# Reading a Binding Site: An Anti-Anti-Sigma Factor and Its Minibinder

F42 is a phenylalanine on a loop of the target, an anti-anti-sigma factor from *Catenuloplanes atrovinosus*. Around it lie three acids (D8, D10, D41), small alanines (A44, A45), and a helix offering V77 and I80. R49 and R52 add positive charge on another helix. What should a binder place against each? Structures and binding effects here all come from computation; nothing was measured.

Target sequence: MTMSFTGDLDTDTAQEFSAAVLRTVDAHREPSVRIDLADVDFLAAAGVRALRHCQQYATGQGRRLVVCNPQPSVRHVLEIAAALDLLETAG

Starting minibinder, the first template: SPPASNPEIVISDKDVFIVPSKKGRFNIFHDGYMYEARAKKKGKLIVEVEGDEIKVTVNGEKVKVKKEPYLEQ

Co-folded model of the target and the binder:
């Protein structure tokens, strides 16, 4: 199962993003959830926290949540924030 | 003329790290915090650390930032 998002993941959008992901996780039984960041142009700290929260929620449900396709600036933010473990490693 | 990279980054104080993004958005990293910001115009970006706050200007105009921790607490 793959979810896609467009625009910014920041203080203004993080809560709504997190709520949407959690609703989708609750509505499906697939063992894996992938969040496609290809259309996310900007990631701030609130967005990193939201991704981490979503991953922890999925893990608590026995599911695996990973992110994929970060743009270079977004990947750099994930690296500095020590959140590269969120990325799908089998690329 | 060459396409503008936005903004033109100049760091004038202490250990800060800047990650520019599209549409004038950028993050400033300092001391375990991330400051999200937007430059409305291209220009010289100056970041100054004042105690536990930072002061950010672009072409001498103050830029609002939103300070957030980025590591788990």
């Amino acid at each position: 199962m793959t979810m896609s998002f467009t625009g910014d993941l920041d203080t203004d959008t993080a809560q709504e993003f997190s709520a949407a992901v959690l609703r989708t996780v609750d509505a499906h039984r697939e063992p894996s959830v992938r969040i496609d960041l290809a259309d996310v142009d900007f990631l701030a700290a609130a967005g990193v926290r939201a991704l981490r929260h979503c991953q922890q929620y999925a893990t608590g449900q026995g599911r695996r949540l990973v992110v994929c396709n970060p743009q270079p600036s977004v990947r750099h933010v994930l690296e500095i924030a020590a959140a590269l473990d969120l990325l799908e490693t089998a690329g | 003329s060459p396409p503008a990279s936005n903004p033109e980054i100049v760091i004038s104080d202490k250990d800060v790290f800047i990650v520019p993004s599209k549409k004038g958005r950028f993050n400033i990293f300092h001391d375990g915090y991330m400051y999200e910001a937007r430059a409305k115009k291209k220009g010289k970006l100056i970041v100054e650390v004042e105690g536990d706050e930072i002061k950010v200007t672009v072409n001498g105009e103050k830029v609002k930032v939103k300070k957030e921790p980025y590591l788990e607490q």

Each trial changes the current template, and a replacement set is carried forward only if it is predicted to improve on it.

## Trial 1: S21Y/F29R/P69Y

In the binder, strand residue S21 hydrogen-bonds to target S73, and F29 packs against V77 and I80. Loop residue P69 uses its backbone to hydrogen-bond to R49. Evaluate S21Y/F29R/P69Y: better binder, worse binder, or equivalent?

Worse binder, by a wide margin, in the prediction. The template stays. The modelled complex is too uncertain to show what the new side chains touch. Arginine puts a charge where F29 met greasy V77 and I80, which may contribute, but the three replacements cannot be separated.

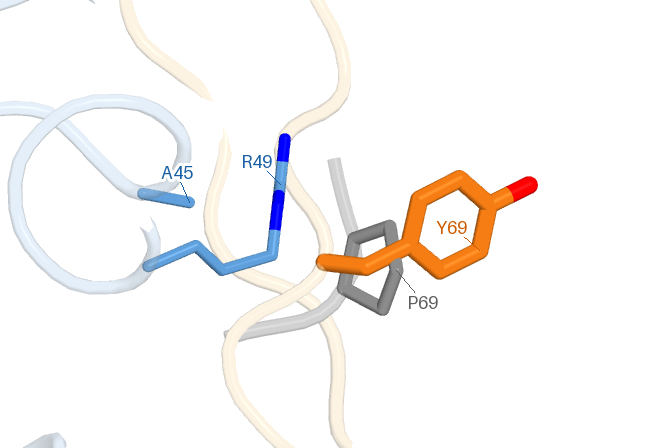
P69Y laid onto the earlier design's pose, near target A45 and R49 (old side chain gray, new one orange, target residues blue). Here and below, any dashes link polar atoms that lie close in one sampled model; the text follows the consensus of the predictions, so the two can differ.

## Trial 2: R25L/N27H

Both residues sit on the binder's third strand. R25 forms salt bridges with D8 and D10 and packs on F42; N27 also packs on F42 and hydrogen-bonds to the backbone of L43. Thinking about R25L/N27H for the binder. Worth it?

Probably not; binding is predicted to fall sharply, and the template is kept. No reliable new contacts can be read. Leucine has no charge to pair with the two acids, a likely factor, though N27H came with it.

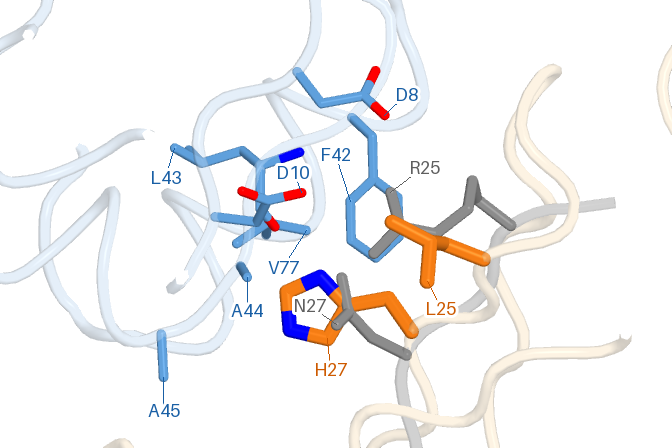
R25L and N27H, with target residues including D8, D10, F42 and L43.

## Trial 3: P20I/E36R

P20, on strand 2, only grazes S73. E36, on strand 4, packs on F42 and A44 and hydrogen-bonds to both the side chain and backbone of T11, but its negative charge lies close to D10. Could I trouble you to assess whether P20I/E36R turns this binder into a better or a worse binder?

A worse binder, by prediction, so the template is unchanged. The model does not settle on a trustworthy arrangement. Arginine's positive charge should suit D10, so charge alone does not explain the drop.

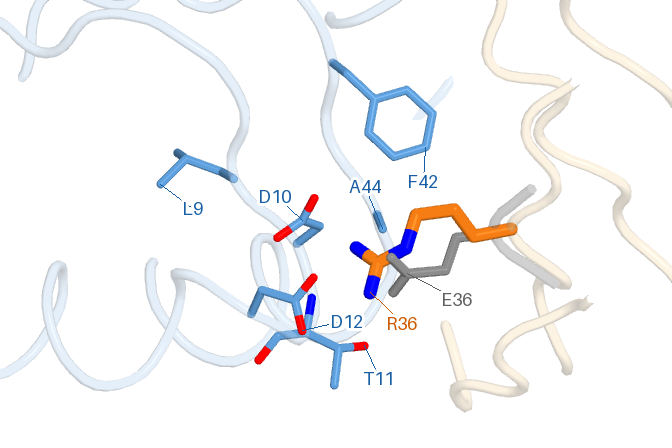
E36R laid onto the earlier design's pose, with target residues including D10, T11, F42 and A44.

## Trial 4: S21N/E36I/E68V

S21 hydrogen-bonds to S73, and E36 has the T11, F42 and A44 contacts just described. Loop residue E68 forms a salt bridge with R49. I hope you don't mind my asking, but does S21N/E36I/E68V reduce how well the binder holds onto the target?

Yes, the hold is predicted to be much reduced, and the template stands. The new contacts cannot be read with confidence. Valine cannot replace glutamate's charge opposite R49, which may be part of the loss; the other two replacements leave this unproven.

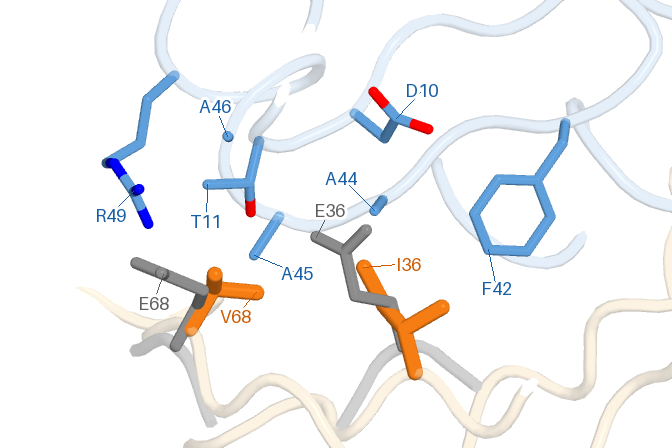
E36I and E68V laid onto the earlier design's pose, with target residues including D10, T11, F42 and R49.

## Trial 5: S21M/E72W

S21 again starts with its hydrogen bond to S73, while E72, near the binder's end, makes only slight contact with R52. Should S21M/E72W be avoided?

Yes, binding is predicted to drop, and the template remains. M21 packs on F42, S73, V74 and V77, yet W72 finds no lasting partner and M34 loses its contact with V77. More contact at one position is not a net gain here. The larger M21 may crowd its neighbors, though E72W could also be responsible.

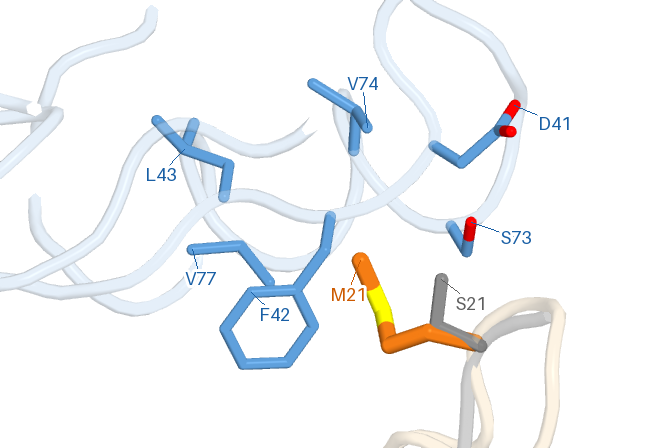
S21M, with target residues including F42, S73, V74 and V77.

## Trial 6: F26M/E36F

F26, on strand 3, touches F42 only lightly. E36 still hydrogen-bonds to T11 and packs on F42 and A44, with D10 nearby. Evaluate F26M/E36F: better binder, worse binder, or equivalent?

Worse binder, and by a large predicted margin; the template holds. No dependable pose emerges. A second aromatic ring might seem a natural partner for F42, so the result has no clear explanation in the contacts.

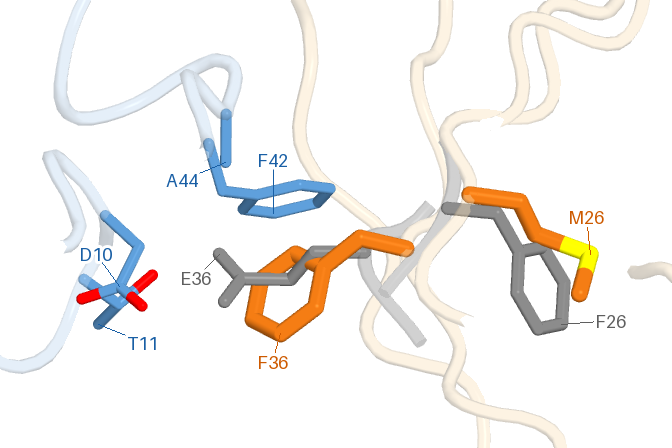
F26M and E36F, with target D10, T11, F42 and A44.

## Trial 7: F26Q/M34P/E68K

F26 brushes F42, M34 on strand 4 packs on A44, A45 and V77, and E68 pairs with R49. Thinking about F26Q/M34P/E68K for the binder. Worth it?

Probably not; a large fall in binding is predicted, and the template is retained. The new interface is not modelled clearly. E68K sets positive charge against positive R49, where repulsion is a plausible cause, but M34P and F26Q may also contribute.

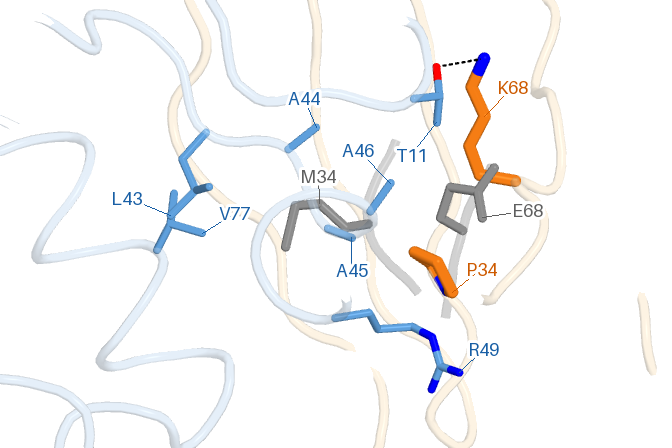
M34P and E68K, with target residues including A44, A45, R49 and V77.

## Trial 8: F17K/K22P

Both residues lie on strand 2. F17 packs on H76 and I80; K22 packs on D41, forms a salt bridge with it, and hydrogen-bonds to Q71. Could I trouble you to assess whether F17K/K22P turns this binder into a better or a worse binder?

A better binder, according to the prediction, and it becomes the template. K17 still packs on I80 but leaves H76. P22 still packs on D41 but gives up the salt bridge and the bond to Q71. These contacts do not explain the gain, nor show which replacement provides it.

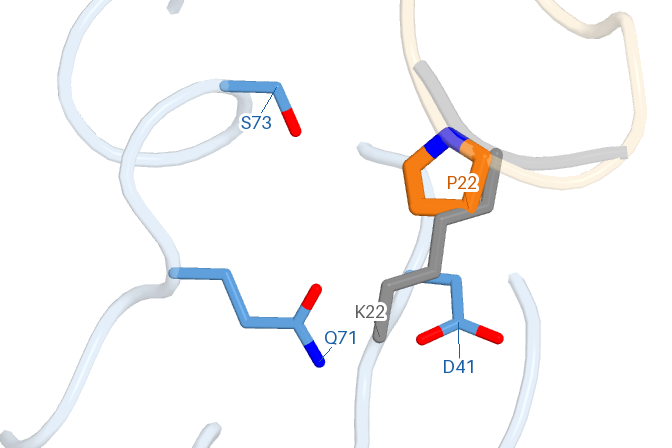
K22P, with target D41, Q71 and S73.

## Trial 9: M34Y/L71Y

M34 packs on A44, A45 and V77, while loop residue L71 packs on A81. I hope you don't mind my asking, but does M34Y/L71Y reduce how well the binder holds onto the target?

Yes, a much weaker hold is predicted, so the template does not change. Y34 keeps the two alanines but not V77, Y71 has no stable contact, and P22 loses D41. Losing L71's greasy contact with A81 may matter, though M34Y is an equal suspect.

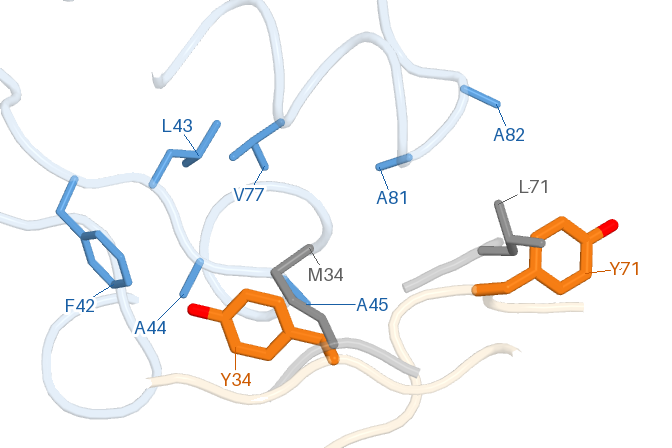
M34Y and L71Y, with target residues including A44, A45, V77 and A81.

## Trial 10: K17I/P20S/P22K/F26L

K17 packs on I80 and P22 on D41. P20 and F26 make only marginal contact with S73 and F42. Should K17I/P20S/P22K/F26L be avoided?

Yes, binding is predicted to drop steeply, and the template stays in place. I17 just reaches H76 and I80, S20 and L26 still make marginal contact, and K22 does not regain D41. Elsewhere, E36 loses its bond to T11's backbone and its packing on F42, and R38 loses its salt bridge with D8. That lost charge pairing may contribute, but no single replacement can be blamed.

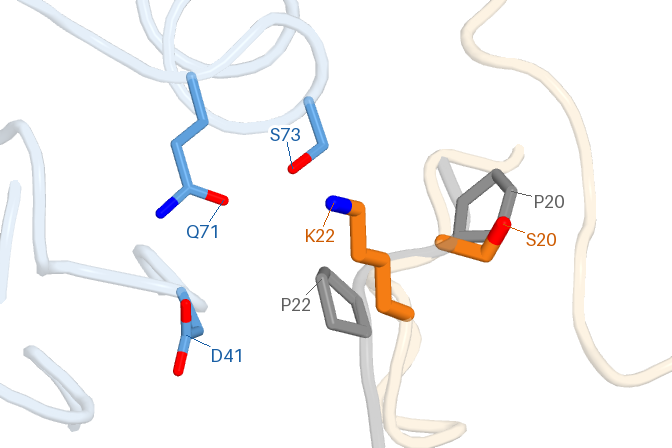
P20S and P22K, with target D41, Q71 and S73.

## Trial 11: S21V/M34Y

In this template S21 packs on F42 as well as hydrogen-bonding to S73. M34 packs on A44, A45 and V77. Evaluate S21V/M34Y: better binder, worse binder, or equivalent?

Worse binder, with a large predicted loss, and the template survives. The model gives no clear view of the new contacts. Tyrosine is bulkier than methionine and may fit poorly beside the alanines, but S21V could share the blame.

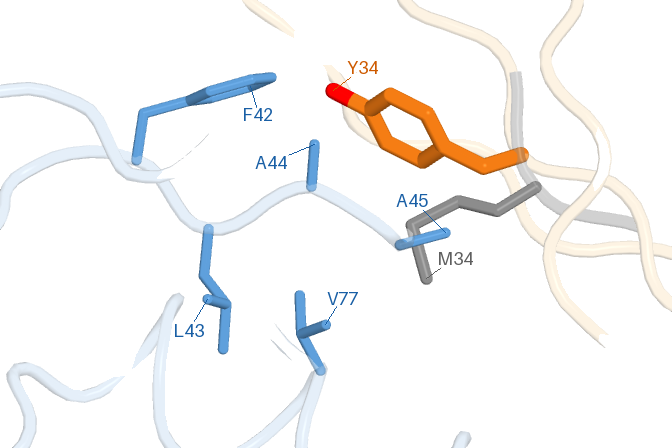
M34Y, with target residues including F42, A44, A45 and V77.

## Trial 12: S21E/F26L/K64E

S21 contacts F42 and S73, F26 skims F42, and loop residue K64 has no lasting target contact. Thinking about S21E/F26L/K64E for the binder. Worth it?

Probably not; binding is predicted to fall far, leaving the template as it was. The resulting contacts are unclear. Two new negative charges, facing a target site rich in acids, may be unfavorable; F26L adds uncertainty.

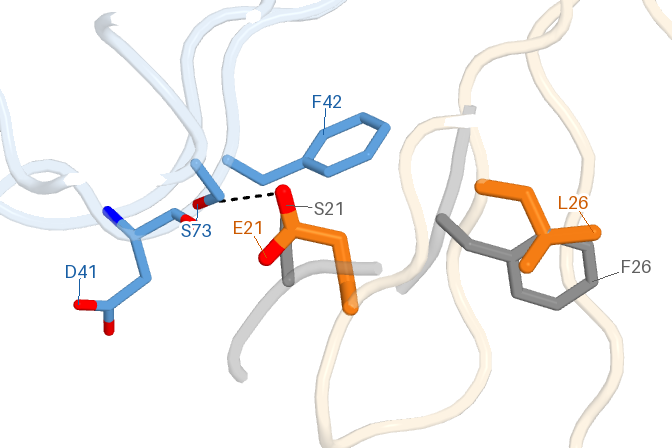
S21E and F26L, with target D41, F42 and S73.

## Trial 13: D15N/S21A/N27A

D15, in a loop, does not touch the target. S21 packs on F42 and hydrogen-bonds to S73; N27 packs on F42 and hydrogen-bonds to L43's backbone. Could I trouble you to assess whether D15N/S21A/N27A turns this binder into a better or a worse binder?

A better binder is predicted, and it is the new template. N15 remains out of contact, A21 lightly touches D41, F42 and S73, and A27 keeps packing on F42. E68 gains a hydrogen bond to A45's backbone and packing on A46. Small, nonpolar side chains may suit F42, although the three replacements share the credit.

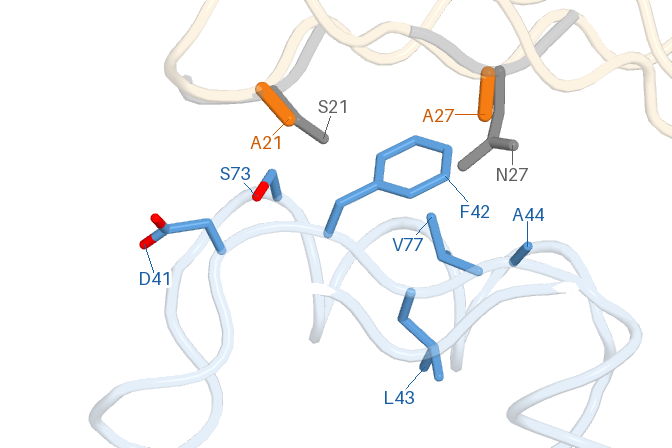
S21A and N27A, with target residues including D41, F42, L43 and S73.

## Trial 14: G32K/E36P

G32 is in a loop away from the target. E36 packs on T11, F42 and A44 and hydrogen-bonds to T11, with its charge still near D10. I hope you don't mind my asking, but does G32K/E36P reduce how well the binder holds onto the target?

No, the hold is predicted to become firmer, and this design is the next template. K32 makes no contact; P36 keeps F42 and A44 but not T11. E68 now hydrogen-bonds to T11 while losing its R49 salt bridge and A46 packing. M34 gains V77, and K66 loses its salt bridge with D12. Removing negative charge near D10 may help, but E36R, E36I and E36F did that too in losing sets, so it cannot be the whole story.

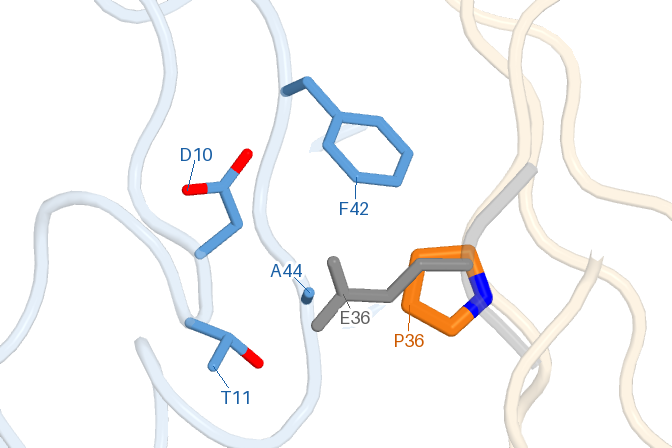
E36P, with target D10, T11, F42 and A44.

## Trial 15: P7N/I11V/K14P/I46T

None of these four residues touches the target: P7 and K14 are in loops, I11 on strand 1 and I46 on strand 5. Should P7N/I11V/K14P/I46T be avoided?

No, it is predicted to boost binding, and it replaces the template. The new side chains stay out of contact too. V19 gains packing on V77 as M34 loses it, a near-even trade that does not explain the gain. An effect through the binder's own fold is possible.

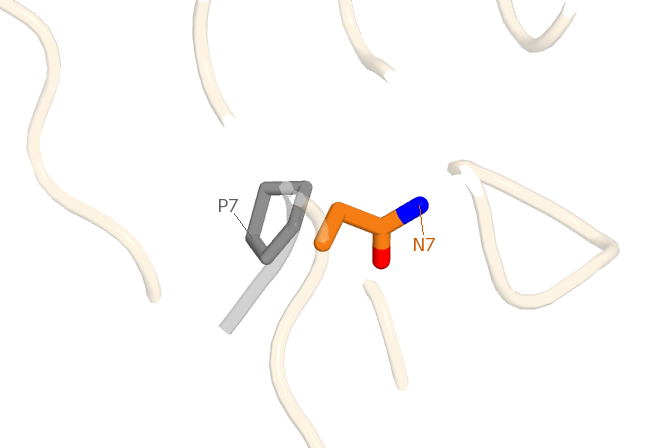
P7N, with no target residue close enough to be drawn.

## Trial 16: P22L/Y70F

P22 packs on D41, and loop residue Y70 packs on I80 and A81. Evaluate P22L/Y70F: better binder, worse binder, or equivalent?

Worse binder, with a large drop predicted; the template is kept. Yet L22 still packs on D41, F70 still packs on I80 and A81, and K23 even gains packing on D41. The contacts do not account for the loss.

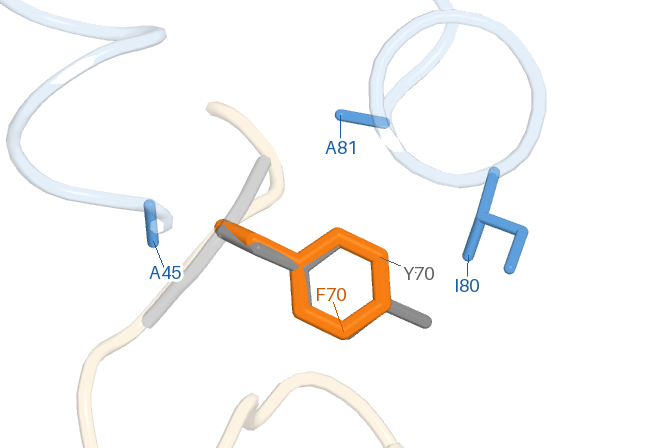
Y70F, with target A45, I80 and A81.

## Trial 17: A27V/P69I/L71K

A27 packs on F42, P69's backbone bonds to R49, and L71 packs on A81. Thinking about A27V/P69I/L71K for the binder. Worth it?

Probably not; binding is predicted to fall heavily, and the template stays. V27 and I69 keep the old contacts, but K71 has none that lasts. A21 packs on F42, and R25 swaps D10 for D41. R38 loses D8, and E68 loses A46's backbone. Replacing greasy L71 with a charged lysine may be harmful, though the set is not separable.

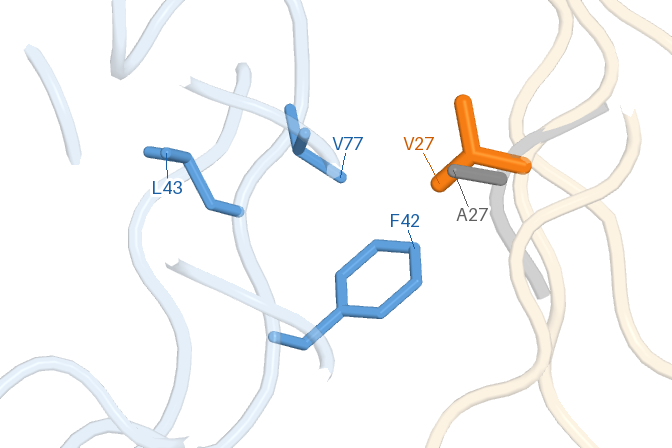
A27V, with target F42, L43 and V77.

## What this target wants

The overall best is the design from trial 15, predicted to bind far better than the starting one.

Final binder: SPPASNNEIVVSDPNVKIVPAPKGRFAIFHDKYMYPARAKKKGKLTVEVEGDEIKVTVNGEKVKVKKEPYLEQ

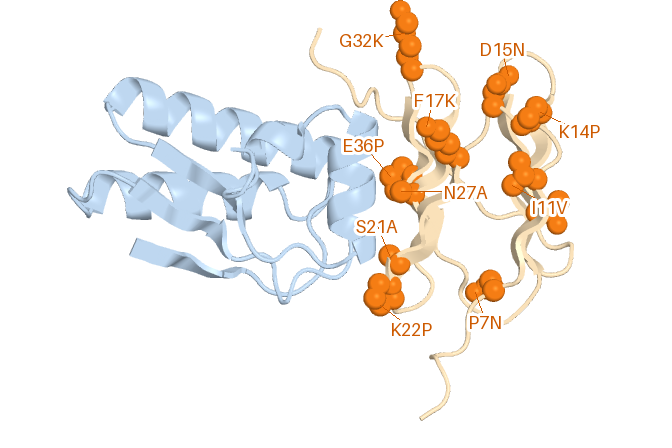
The whole final complex, target pale blue and binder pale orange, with side chains that differ from the start as orange spheres.

The predictions favor positive charge facing the acids: R25 toward D8 and D10, R38 toward D8. Around F42, they favor small or compact nonpolar residues: alanine at 21 and 27, proline at 36. Larger or charged choices at 21 all fell, as did arginine, isoleucine and phenylalanine at 36, but always in company.

Greasy side chains suit the helix and its edge: F29 on V77 and I80, Y70 on I80 and A81, and L71 on A81. Methionine at 34 beside A44 and A45 outlasted tyrosine and proline. Glutamate at 68 is worth keeping for its polar contacts; valine and lysine there came only in losing sets. Lysine at 17 and proline at 22 arrived together in a gain that remains unexplained.

What to avoid, then, is losing charge opposite the acids, adding negative charge near them, or trading L71 for something polar. Since most replacements came in groups, these are leanings to test one at a time.